Tuning a nanobody against a bacterial DUF29 domain-containing protein

The surface this nanobody covers is a mostly helical patch on a bacterial DUF29 domain-containing protein. It offers small hydrophobic side chains to pack against, serines and an asparagine for hydrogen bonding, and several charged groups.

The target sequence, which may be one domain of the protein, is: MEEAEEGLEALLQSMSKQERRATQSQLIRLMKHIIKWKSQPERRSVSWAVSIANARYEILETQEYEPSITDDVIRALWERAFKQAQKEAEIEMQKKSAIQSLSWDEVFNEDYTLANNE

The starting nanobody is: QVQLVESGGRLVQTGGSLRLSCAASGDTSNIEAMGWFRQAPGKEREFVAAINWRIDITYYADSVAGRFTISRDNAKNTVALQMNSLKPEDTAIYYCAALVLGPDGEDPAYWGQGTQVTVSS

Structure prediction before any mutation:
């Protein structure tokens, strides 16, 4: 009885950790492409627009299926995810980023589409 | 590894219509989007249209908006491009492309062999 209860608790903690890691990975992917989008407007592509849209979708889908991944959890991951995304973007762009932070609206609400080059 | 096979390219007259099709096979589980690019003689390959595989959003180059329509069929691994009101400047080799999620955060593309579309004046 107690061993089975401990095994269940360990499984649930492991599942929550997996969902947090998946969310962090998608947040890094999302932020990296936004950094590139804003830093290299001449290189904007459908590929980057797709990556941004799908990373947002994956985070939102994860929150629906795992309600413990709240907006507060995402905010707790924010600074570490941003620093990693900036590092990866700088490697890919082969230059330092002028972007020192991203707001919640820039990450989750702003439109990044080629049709909106207006 | 994804393999793409285009079909449907041919000669048509200005103002005509044509439907291209592309089927994806192989390891298709991580497709993020499918779409079309084209390359006219002496020009660089340019984007035409794409459809997001996850959230059903479509994308069009300004030069084809309103004339071309991208869609996918019930198989979900097949994309079609309906081209209406064709102009001589639409003459090109049309390449199907699939954007696939990669572990490095850059999404690699796979390309078909291309299908020739020729629009006569």
């Amino acid at each position: 009885m107690e061993e089975a209860e401990e095994g269940l608790e360990a499984l649930l903690q492991s599942m929550s950790k997996q969902e947090r890691r998946a969310t962090q990975s998608q947040l890094i992917r999302l932020m990296k492409h936004i950094i590139k989008w804003k830093s290299q407007p001449e290189r904007r592509s459908v590929s980057w627009a797709v990556s941004i849209a799908n990373a947002r979708y994956e985070i939102l889908e994860t929150q629906e299926y795992e309600p413990s991944i709240t907006d507060d959890v995402i905010r707790a991951l924010w600074e570490r995810a941003f620093k990693q995304a900036q590092k990866e973007a700088e490697i890919e762009m082969q230059k330092k980023s002028a972007i020192q932070s991203l707001s919640w609206d820039e990450v989750f609400n702003e439109d990044y589409t080629l049709a909106n080059n207006e | 590894q994804v393999q793409l096979v285009e079909s449907g390219g041919r000669l048509v007259q200005t103002g005509g219509s044509l439907r291209l099709s592309c089927a994806a096979s192989g390891d298709t589980s991580n497709i993020e989007a499918m779409g079309w690019f084209r390359q006219a003689p002496g020009k660089e390959r340019e984007f035409v249209a794409a459809i997001n595989w996850r959230i059903d959003i479509t994308y069009y180059a300004d030069s084809v908006a309103g004339r071309f329509t991208i869609s996918r069929d019930n198989a979900k691994n097949t994309v079609a491009l309906q081209m209406n009101s064709l102009k001589p400047e639409d003459t090109a080799i049309y390449y199907c492309a699939a954007l696939v999620l990669g572990p490095d955060g850059e999404d690699p593309a796979y390309w078909g062999q291309g299908t020739q579309v020729t629009v006569s004046s």

Residues are numbered sequentially along each chain, without an antibody numbering scheme. Every structure and binding effect described here is a computer prediction, with nothing measured in the laboratory.

All three binding loops meet the target at the outset. In CDR1, Glu32 reaches target Arg29 and Asn54, and Ala33 rests on target Val50. In CDR2, Asn52, Arg54 and Ile55 gather around target Ala53, Asn54 and Tyr57, while Tyr59 covers target Val46 and Val50. In CDR3, Leu99, Leu101 and Asp107 span target Arg29, Ser47, Val50 and Ser51. Framework residue Phe47 also leans on target Val46. Each step alters the parent, meaning the best design so far, and a variant is carried forward only if it improves on that parent.

The first step is Y59F, a substitution predicted to reduce affinity for the target sharply. Binder Tyr59 lies against target Val46 and Val50, and with phenylalanine in its place the nanobody has no reliable binding position. The ring is kept and only the hydroxyl is removed, so that group appears to matter, although the parent's contacts do not show why.

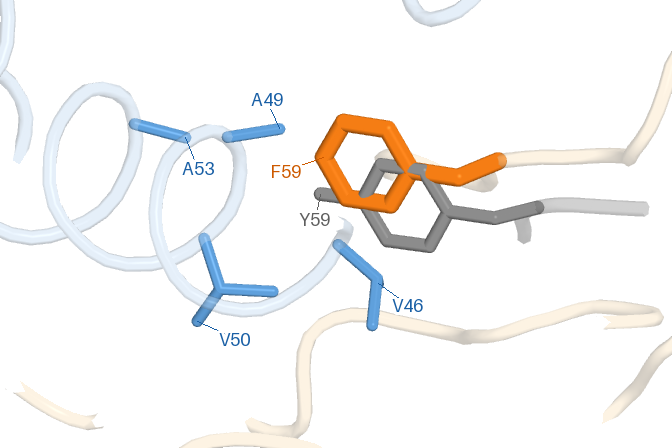
Y59F is shown with target Val46, Ala49, Val50 and Ala53, with the old side chain in gray, the new one in orange and target residues in blue. Here and below, any dashes link polar atoms that lie close in one sampled model; the description keeps to bonds found in a majority of the models.

With Y59R applied, binding is expected to be greatly reduced. A flexible, charged side chain replaces the ring that covers the target's valines, and no convincing complex emerges. Valine offers a charge nothing to pair with, which probably makes arginine a poor neighbor.

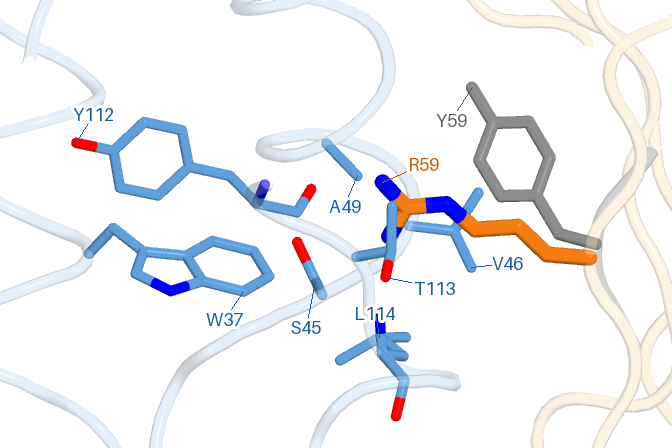
Y59R is laid onto the parent's pose, near target Trp37, Val46, Tyr112 and Leu114.

N52A yields a binder predicted to grip the target far less firmly than the parent. Binder Asn52 forms a hydrogen bond with target Asn54, a natural pairing because each amide can both donate and accept. Alanine's methyl group can do neither, and the variant cannot be placed with confidence. Since a smaller residue is unlikely to clash, the missing amide is the likely cause.

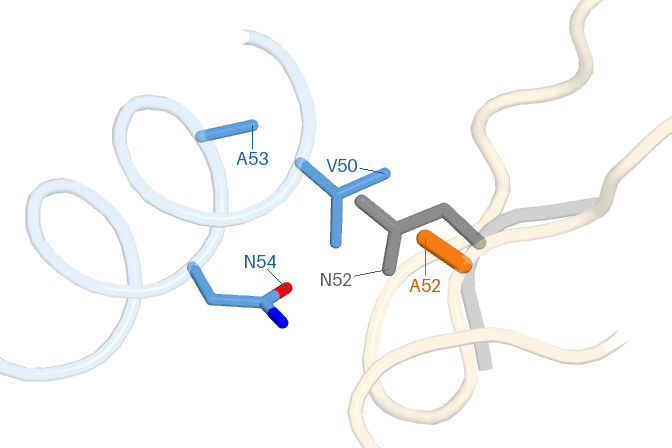
N52A is shown beside target Val50, Ala53 and Asn54.

Together, the A50G and N52K substitutions greatly reduce predicted affinity. In the parent, Ala50 only grazes target Val46, while Asn52 bonds to target Asn54. The variant has no dependable binding mode. Lysine may be too long to reproduce the hydrogen bond, and glycine may loosen the backbone, but this step cannot separate the two effects.

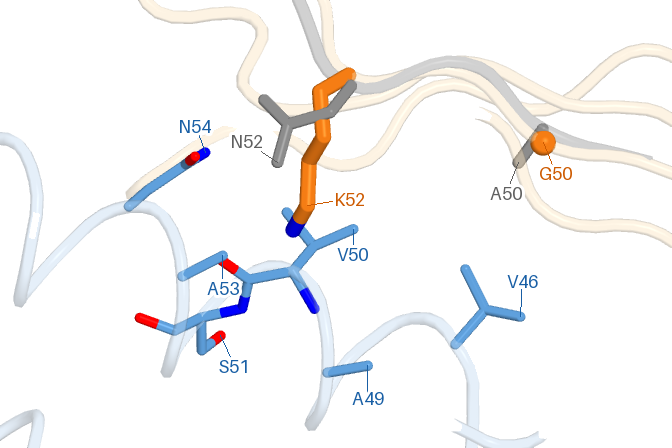
A50G and N52K are overlaid on the parent's pose, with target Val46, Val50 and Asn54.

With D107E applied, predicted binding is enhanced, and this variant becomes the parent. Binder Asp107 forms a salt bridge with target Arg29 and a hydrogen bond with target Ser51, and Glu107 keeps both. The partners are unchanged, so they do not explain the gain by themselves. Glutamate carries the same charge on a chain one methylene longer, which may let it reach those partners with less strain.

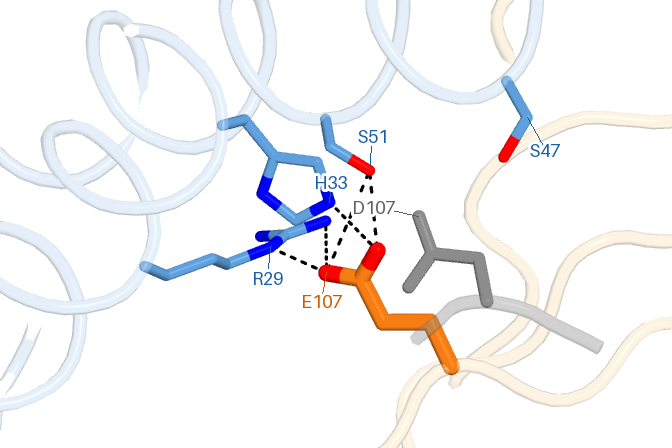
D107E is shown among target Arg29, His33, Ser47 and Ser51.

Combining N52Y with E107L yields a binder modelled to hold the target far less firmly than the new parent. Tyrosine puts a bulky ring where binder Asn52 meets target Asn54, and leucine has no means of making Glu107's polar bonds to target Arg29 and Ser51. Either change could be why the nanobody finds no clear seat on the target.

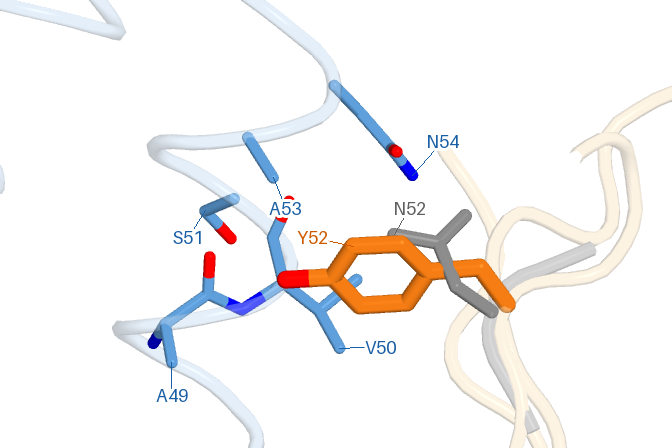
N52Y is laid onto the parent's pose, beside target Val50, Ala53 and Asn54.

The N52I and Y59L substitutions lower computed affinity by a wide margin. Isoleucine is close to asparagine in size, but its side chain cannot hydrogen bond to target Asn54. Leucine keeps a hydrophobic group for target Val46 and Val50, yet lacks tyrosine's flat ring and hydroxyl. The complex becomes too uncertain to read, which suggests that hydrophobicity alone does not satisfy this pair of sites.

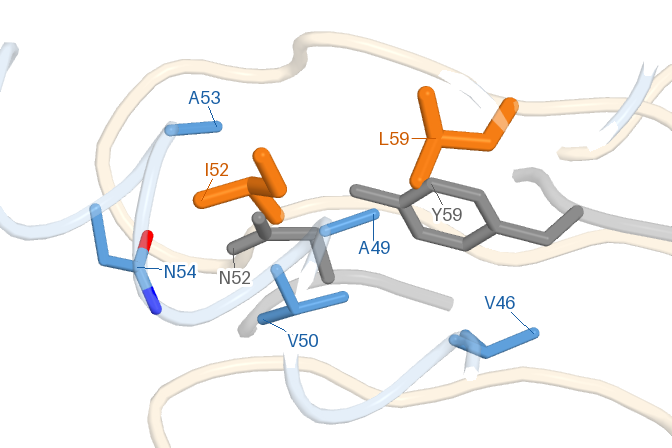
N52I and Y59L are shown with target Val46, Val50, Ala53 and Asn54.

With N52R applied, binding is predicted to fall steeply. Arginine is a good hydrogen bond donor, but its donors sit much farther from the backbone than the amide that meets target Asn54, and they bring a positive charge. No trustworthy arrangement results, so the site seems to need a particular reach as well as polarity.

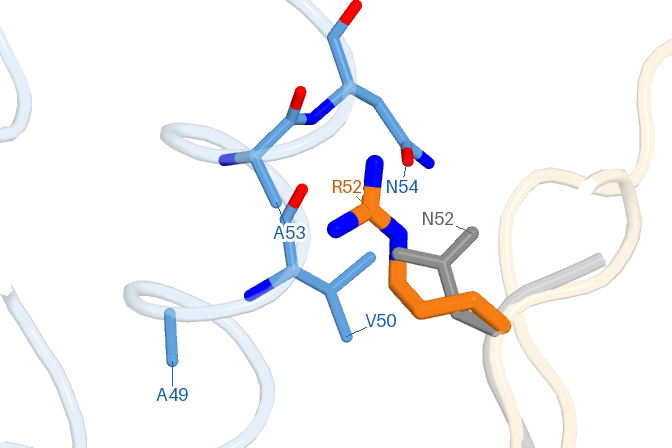
R52 of the N52R variant is overlaid on the parent's pose, near target Ala49, Val50, Ala53 and Asn54.

A33N with G105D gives a binder expected to grip much less firmly than the parent. Binder Ala33 sits against target Val50, where a larger, polar asparagine may not fit. Binder Gly105, whose backbone bonds to target Lys32 in the starting design, has no lasting contact in this parent, though replacing a glycine can still reshape a loop. The variant's position is unresolved, and neither substitution can be singled out.

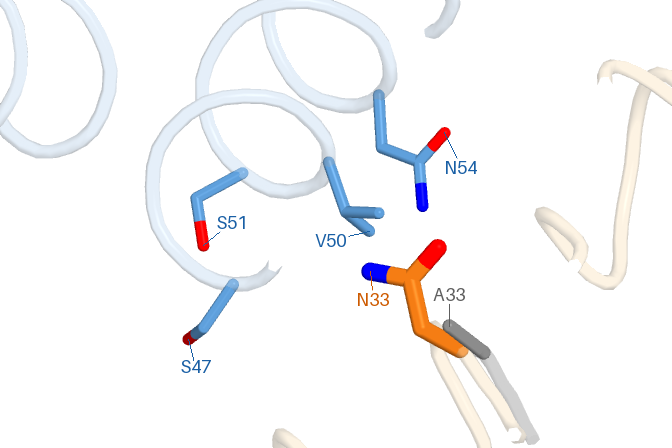
A33N is laid onto the parent's pose, with target Ser47, Val50, Ser51 and Asn54.

The I55A and L101F substitutions reduce predicted affinity. Binder Ile55 packs against target Ala53 and Tyr57, whereas Ala55 merely brushes target Asn54. At binder position 101, phenylalanine rests on target Arg29 as leucine does. The lost hydrophobic packing at position 55 is the more visible explanation, but a cost from the phenylalanine cannot be excluded.

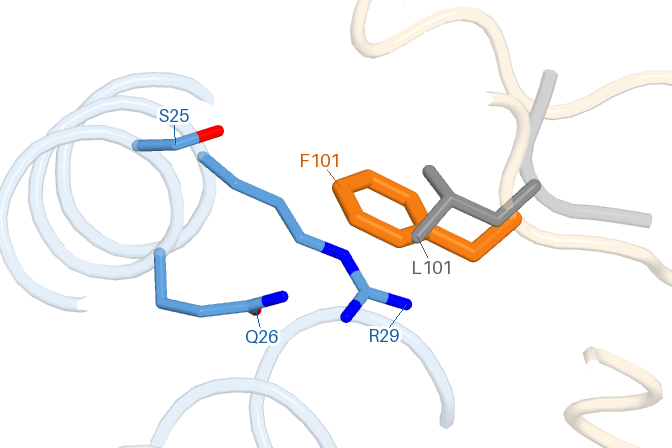
L101F is shown beside target Ser25, Gln26 and Arg29.

With A33E applied, modelled binding is much weaker. The small methyl group that fits against target Val50 gives way to a long acidic side chain, and the nanobody no longer docks convincingly. Crowding is a plausible reason, as is the cost of stripping water from a carboxylate beside a hydrophobic surface.

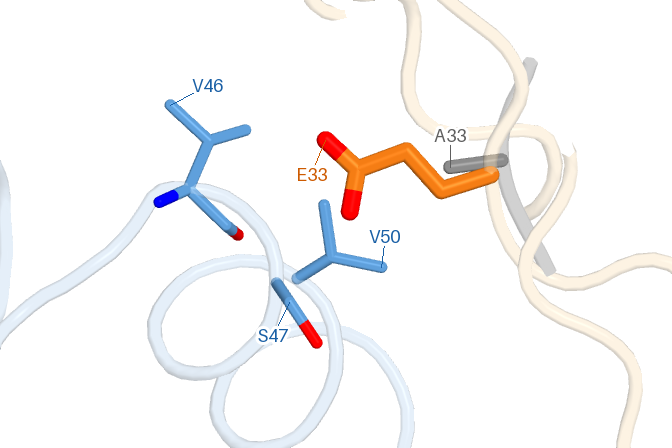
A33E is overlaid on the parent's pose, near target Val46, Ser47 and Val50.

I55F with L99I yields a binder predicted to grip far less firmly than the parent. Binder Phe55 keeps the contact with target Tyr57 but loses Ala53, and Ile99 lies on target Val46 and Ser47 where leucine covers Ser47 and Val50. The whole nanobody shifts, bringing its Phe47 onto target Leu114 and its Tyr59 onto target Ala49. Meanwhile, binder Glu107 loses its salt bridge to target Arg29, and target Asn54 loses both its backbone hydrogen bond with binder Glu32 and its packing with binder Arg54. Even swaps among hydrophobic residues can thus disturb polar contacts elsewhere, and the new packing apparently does not compensate.

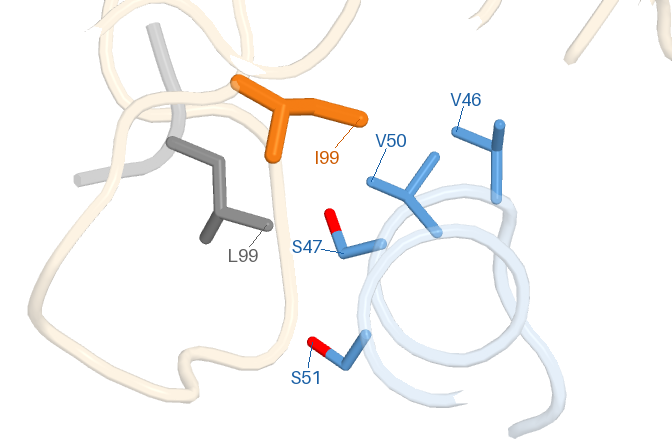
L99I is shown among target Val46, Ser47, Val50 and Ser51.

The L99E and L101E substitutions cut computed affinity severely. In the parent, Leu99 covers target Ser47 and Val50, and Leu101 lies along target Arg29. Glu99 makes only glancing contact with Ser47, and Glu101 finds no stable partner, despite having the charge to pair with arginine. Target Asn54 also loses a hydrogen bond with binder Glu32 and its packing with binder Arg54. The leucines probably supply a nonpolar fit that added charge cannot replace.

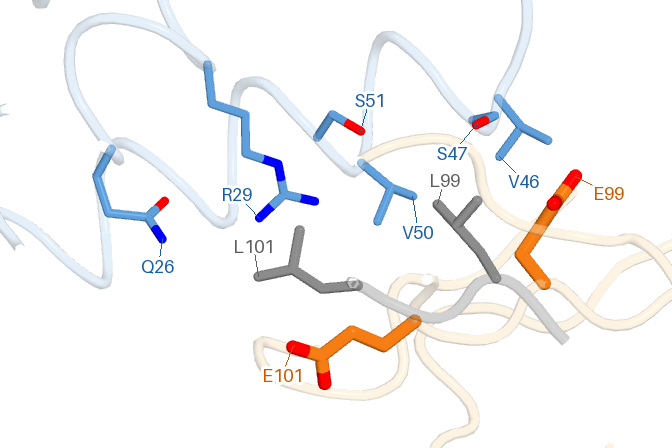
L99E and L101E are shown with target Gln26, Arg29, Ser47 and Val50.

With E32Q and A33F applied, binding is expected to drop sharply. The parent's Glu32 forms a salt bridge with target Arg29 and hydrogen bonds with target Asn54, including through the backbone. Glutamine keeps the shape but drops the charge, while phenylalanine adds a large ring where binder Ala33 meets target Val50. No well-defined complex is found, and lost attraction, crowding or both could be responsible.

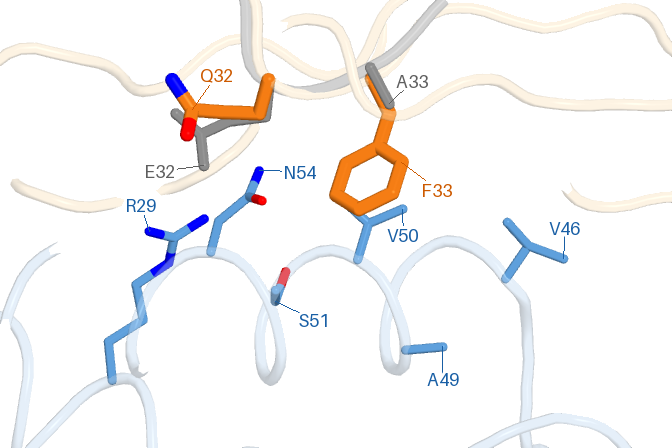
E32Q and A33F are laid onto the parent's pose, with target Arg29, Val50 and Asn54.

N52Y with E107Y gives a binder whose predicted grip is far weaker than the parent's. Tyrosine can hydrogen bond, but its hydroxyl sits beyond a rigid ring and may miss target Asn54 from position 52 and target Ser51 from position 107. It also lacks the charge that pairs with target Arg29. These remain inferences, since the variant cannot be reliably positioned.

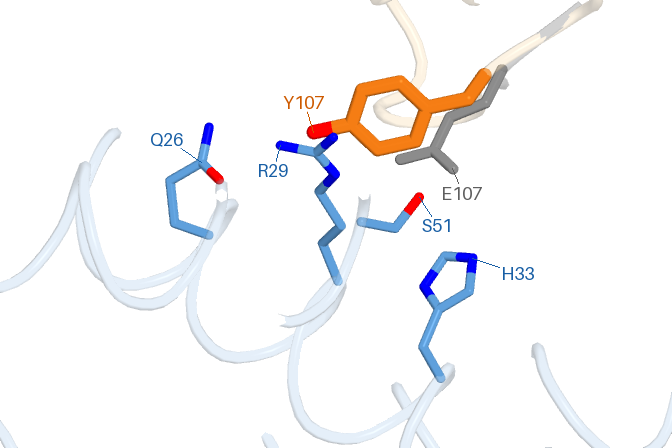
E107Y is overlaid on the parent's pose, near target Gln26, Arg29, His33 and Ser51.

The E32R substitution greatly reduces predicted affinity. It reverses the charge of a binder residue that pairs with target Arg29 and also bonds to target Asn54, and the binding mode becomes uncertain. Repulsion between the arginines is a likely reason, perhaps compounded by the longer side chain.

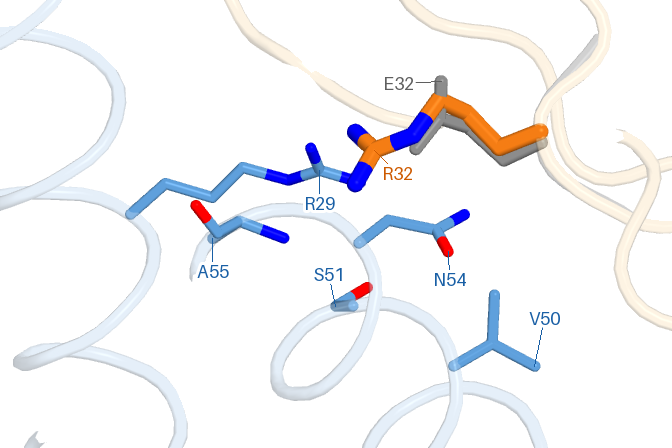
E32R is laid onto the parent's pose, beside target Arg29, Ser51 and Asn54.

With I57K and G102L applied, predicted binding is enhanced, and both join Glu107 in a new parent. Neither binder Ile57 nor Gly102 has a persistent target contact beforehand. Afterward, Lys57 just reaches Thr113 in a target loop, Leu102 still has no regular partner, and binder Arg54 loses its salt bridge to target Glu58. The contacts do not explain the gain. Lysine may suit an exposed site, or leucine may restrain CDR3, but the credit belongs to the pair.

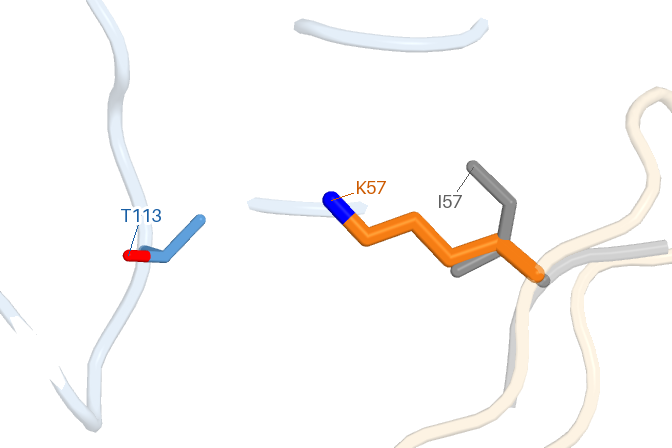
I57K is shown with target Thr113.

N52E with Y59F yields a binder expected to hold the target much less firmly than this parent. Glutamate brings extra length and a charge to the contact with target Asn54, while phenylalanine removes the hydroxyl from the ring over target Val46 and Val50. No credible placement emerges. Y59F is already very costly alone in the starting design, so this step says little about glutamate itself.

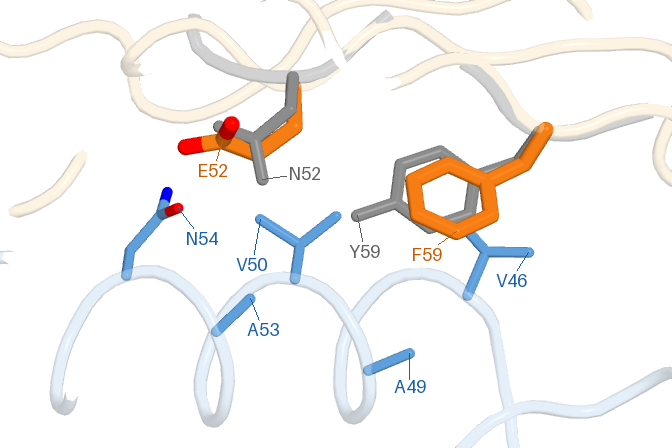
N52E and Y59F are overlaid on the parent's pose, with target Val46, Val50 and Asn54.

The N52D substitution is predicted to reduce affinity drastically. Aspartate has almost the shape of asparagine, yet the nanobody loses its well-defined position. Trading the amide for a carboxylate removes a hydrogen bond donor and adds a negative charge, which suggests that the contact with target Asn54 needs a donor, a neutral partner or both.

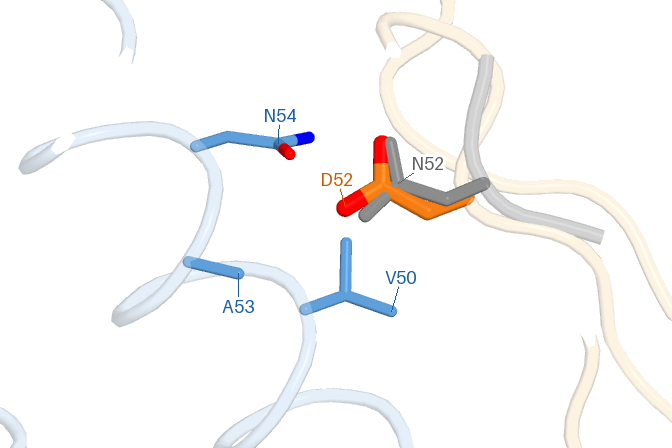
N52D is laid onto the parent's pose, beside target Val50, Ala53 and Asn54.

The best design overall carries I57K, G102L and D107E. It is predicted to bind far better than the starting nanobody, and its interface is modelled with moderate confidence.

Its sequence is: QVQLVESGGRLVQTGGSLRLSCAASGDTSNIEAMGWFRQAPGKEREFVAAINWRIDKTYYADSVAGRFTISRDNAKNTVALQMNSLKPEDTAIYYCAALVLLPDGEEPAYWGQGTQVTVSS

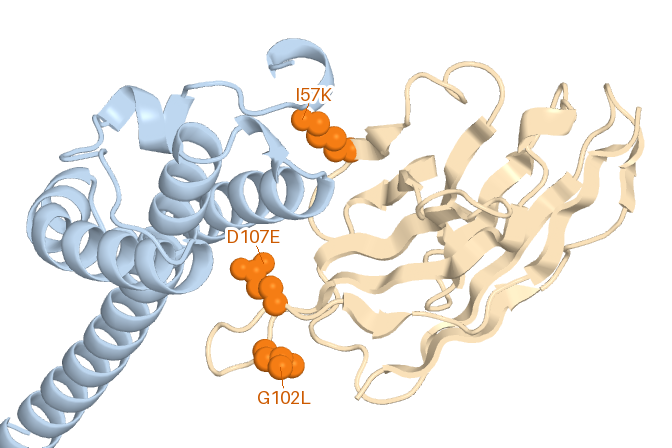
The whole final complex is shown with the target in pale blue, the binder in pale orange and the side chains that differ from the start as orange spheres.

The predictions favor a binder that closely matches the chemistry around target Arg29, Asn54, Val46 and Val50. For Arg29, they favor acidic side chains at binder positions 32 and 107, with glutamate preferred to aspartate at 107, where it also bonds to target Ser51. For Asn54, they favor the short, neutral amide of binder Asn52, supported by Glu32. Alanine, arginine and aspartate at position 52 are each enough to weaken predicted binding greatly.

Over the target's valines, the favored design keeps a small Ala33, Leu99, Phe47 (never varied here) and Tyr59 complete with its hydroxyl. Binder Ile55 and Leu101 add aliphatic packing on target Tyr57 and Arg29, although the evidence for these and for Leu99 comes only from paired substitutions. Binder Lys57 and Leu102 are favored together, outside the main contacts. The changes to avoid are a positive charge at binder position 32, bulk or charge at 33, replacement of Asn52 or Tyr59, and acids in place of both Leu99 and Leu101. Within this interface, even a conservative substitution can carry a large predicted cost.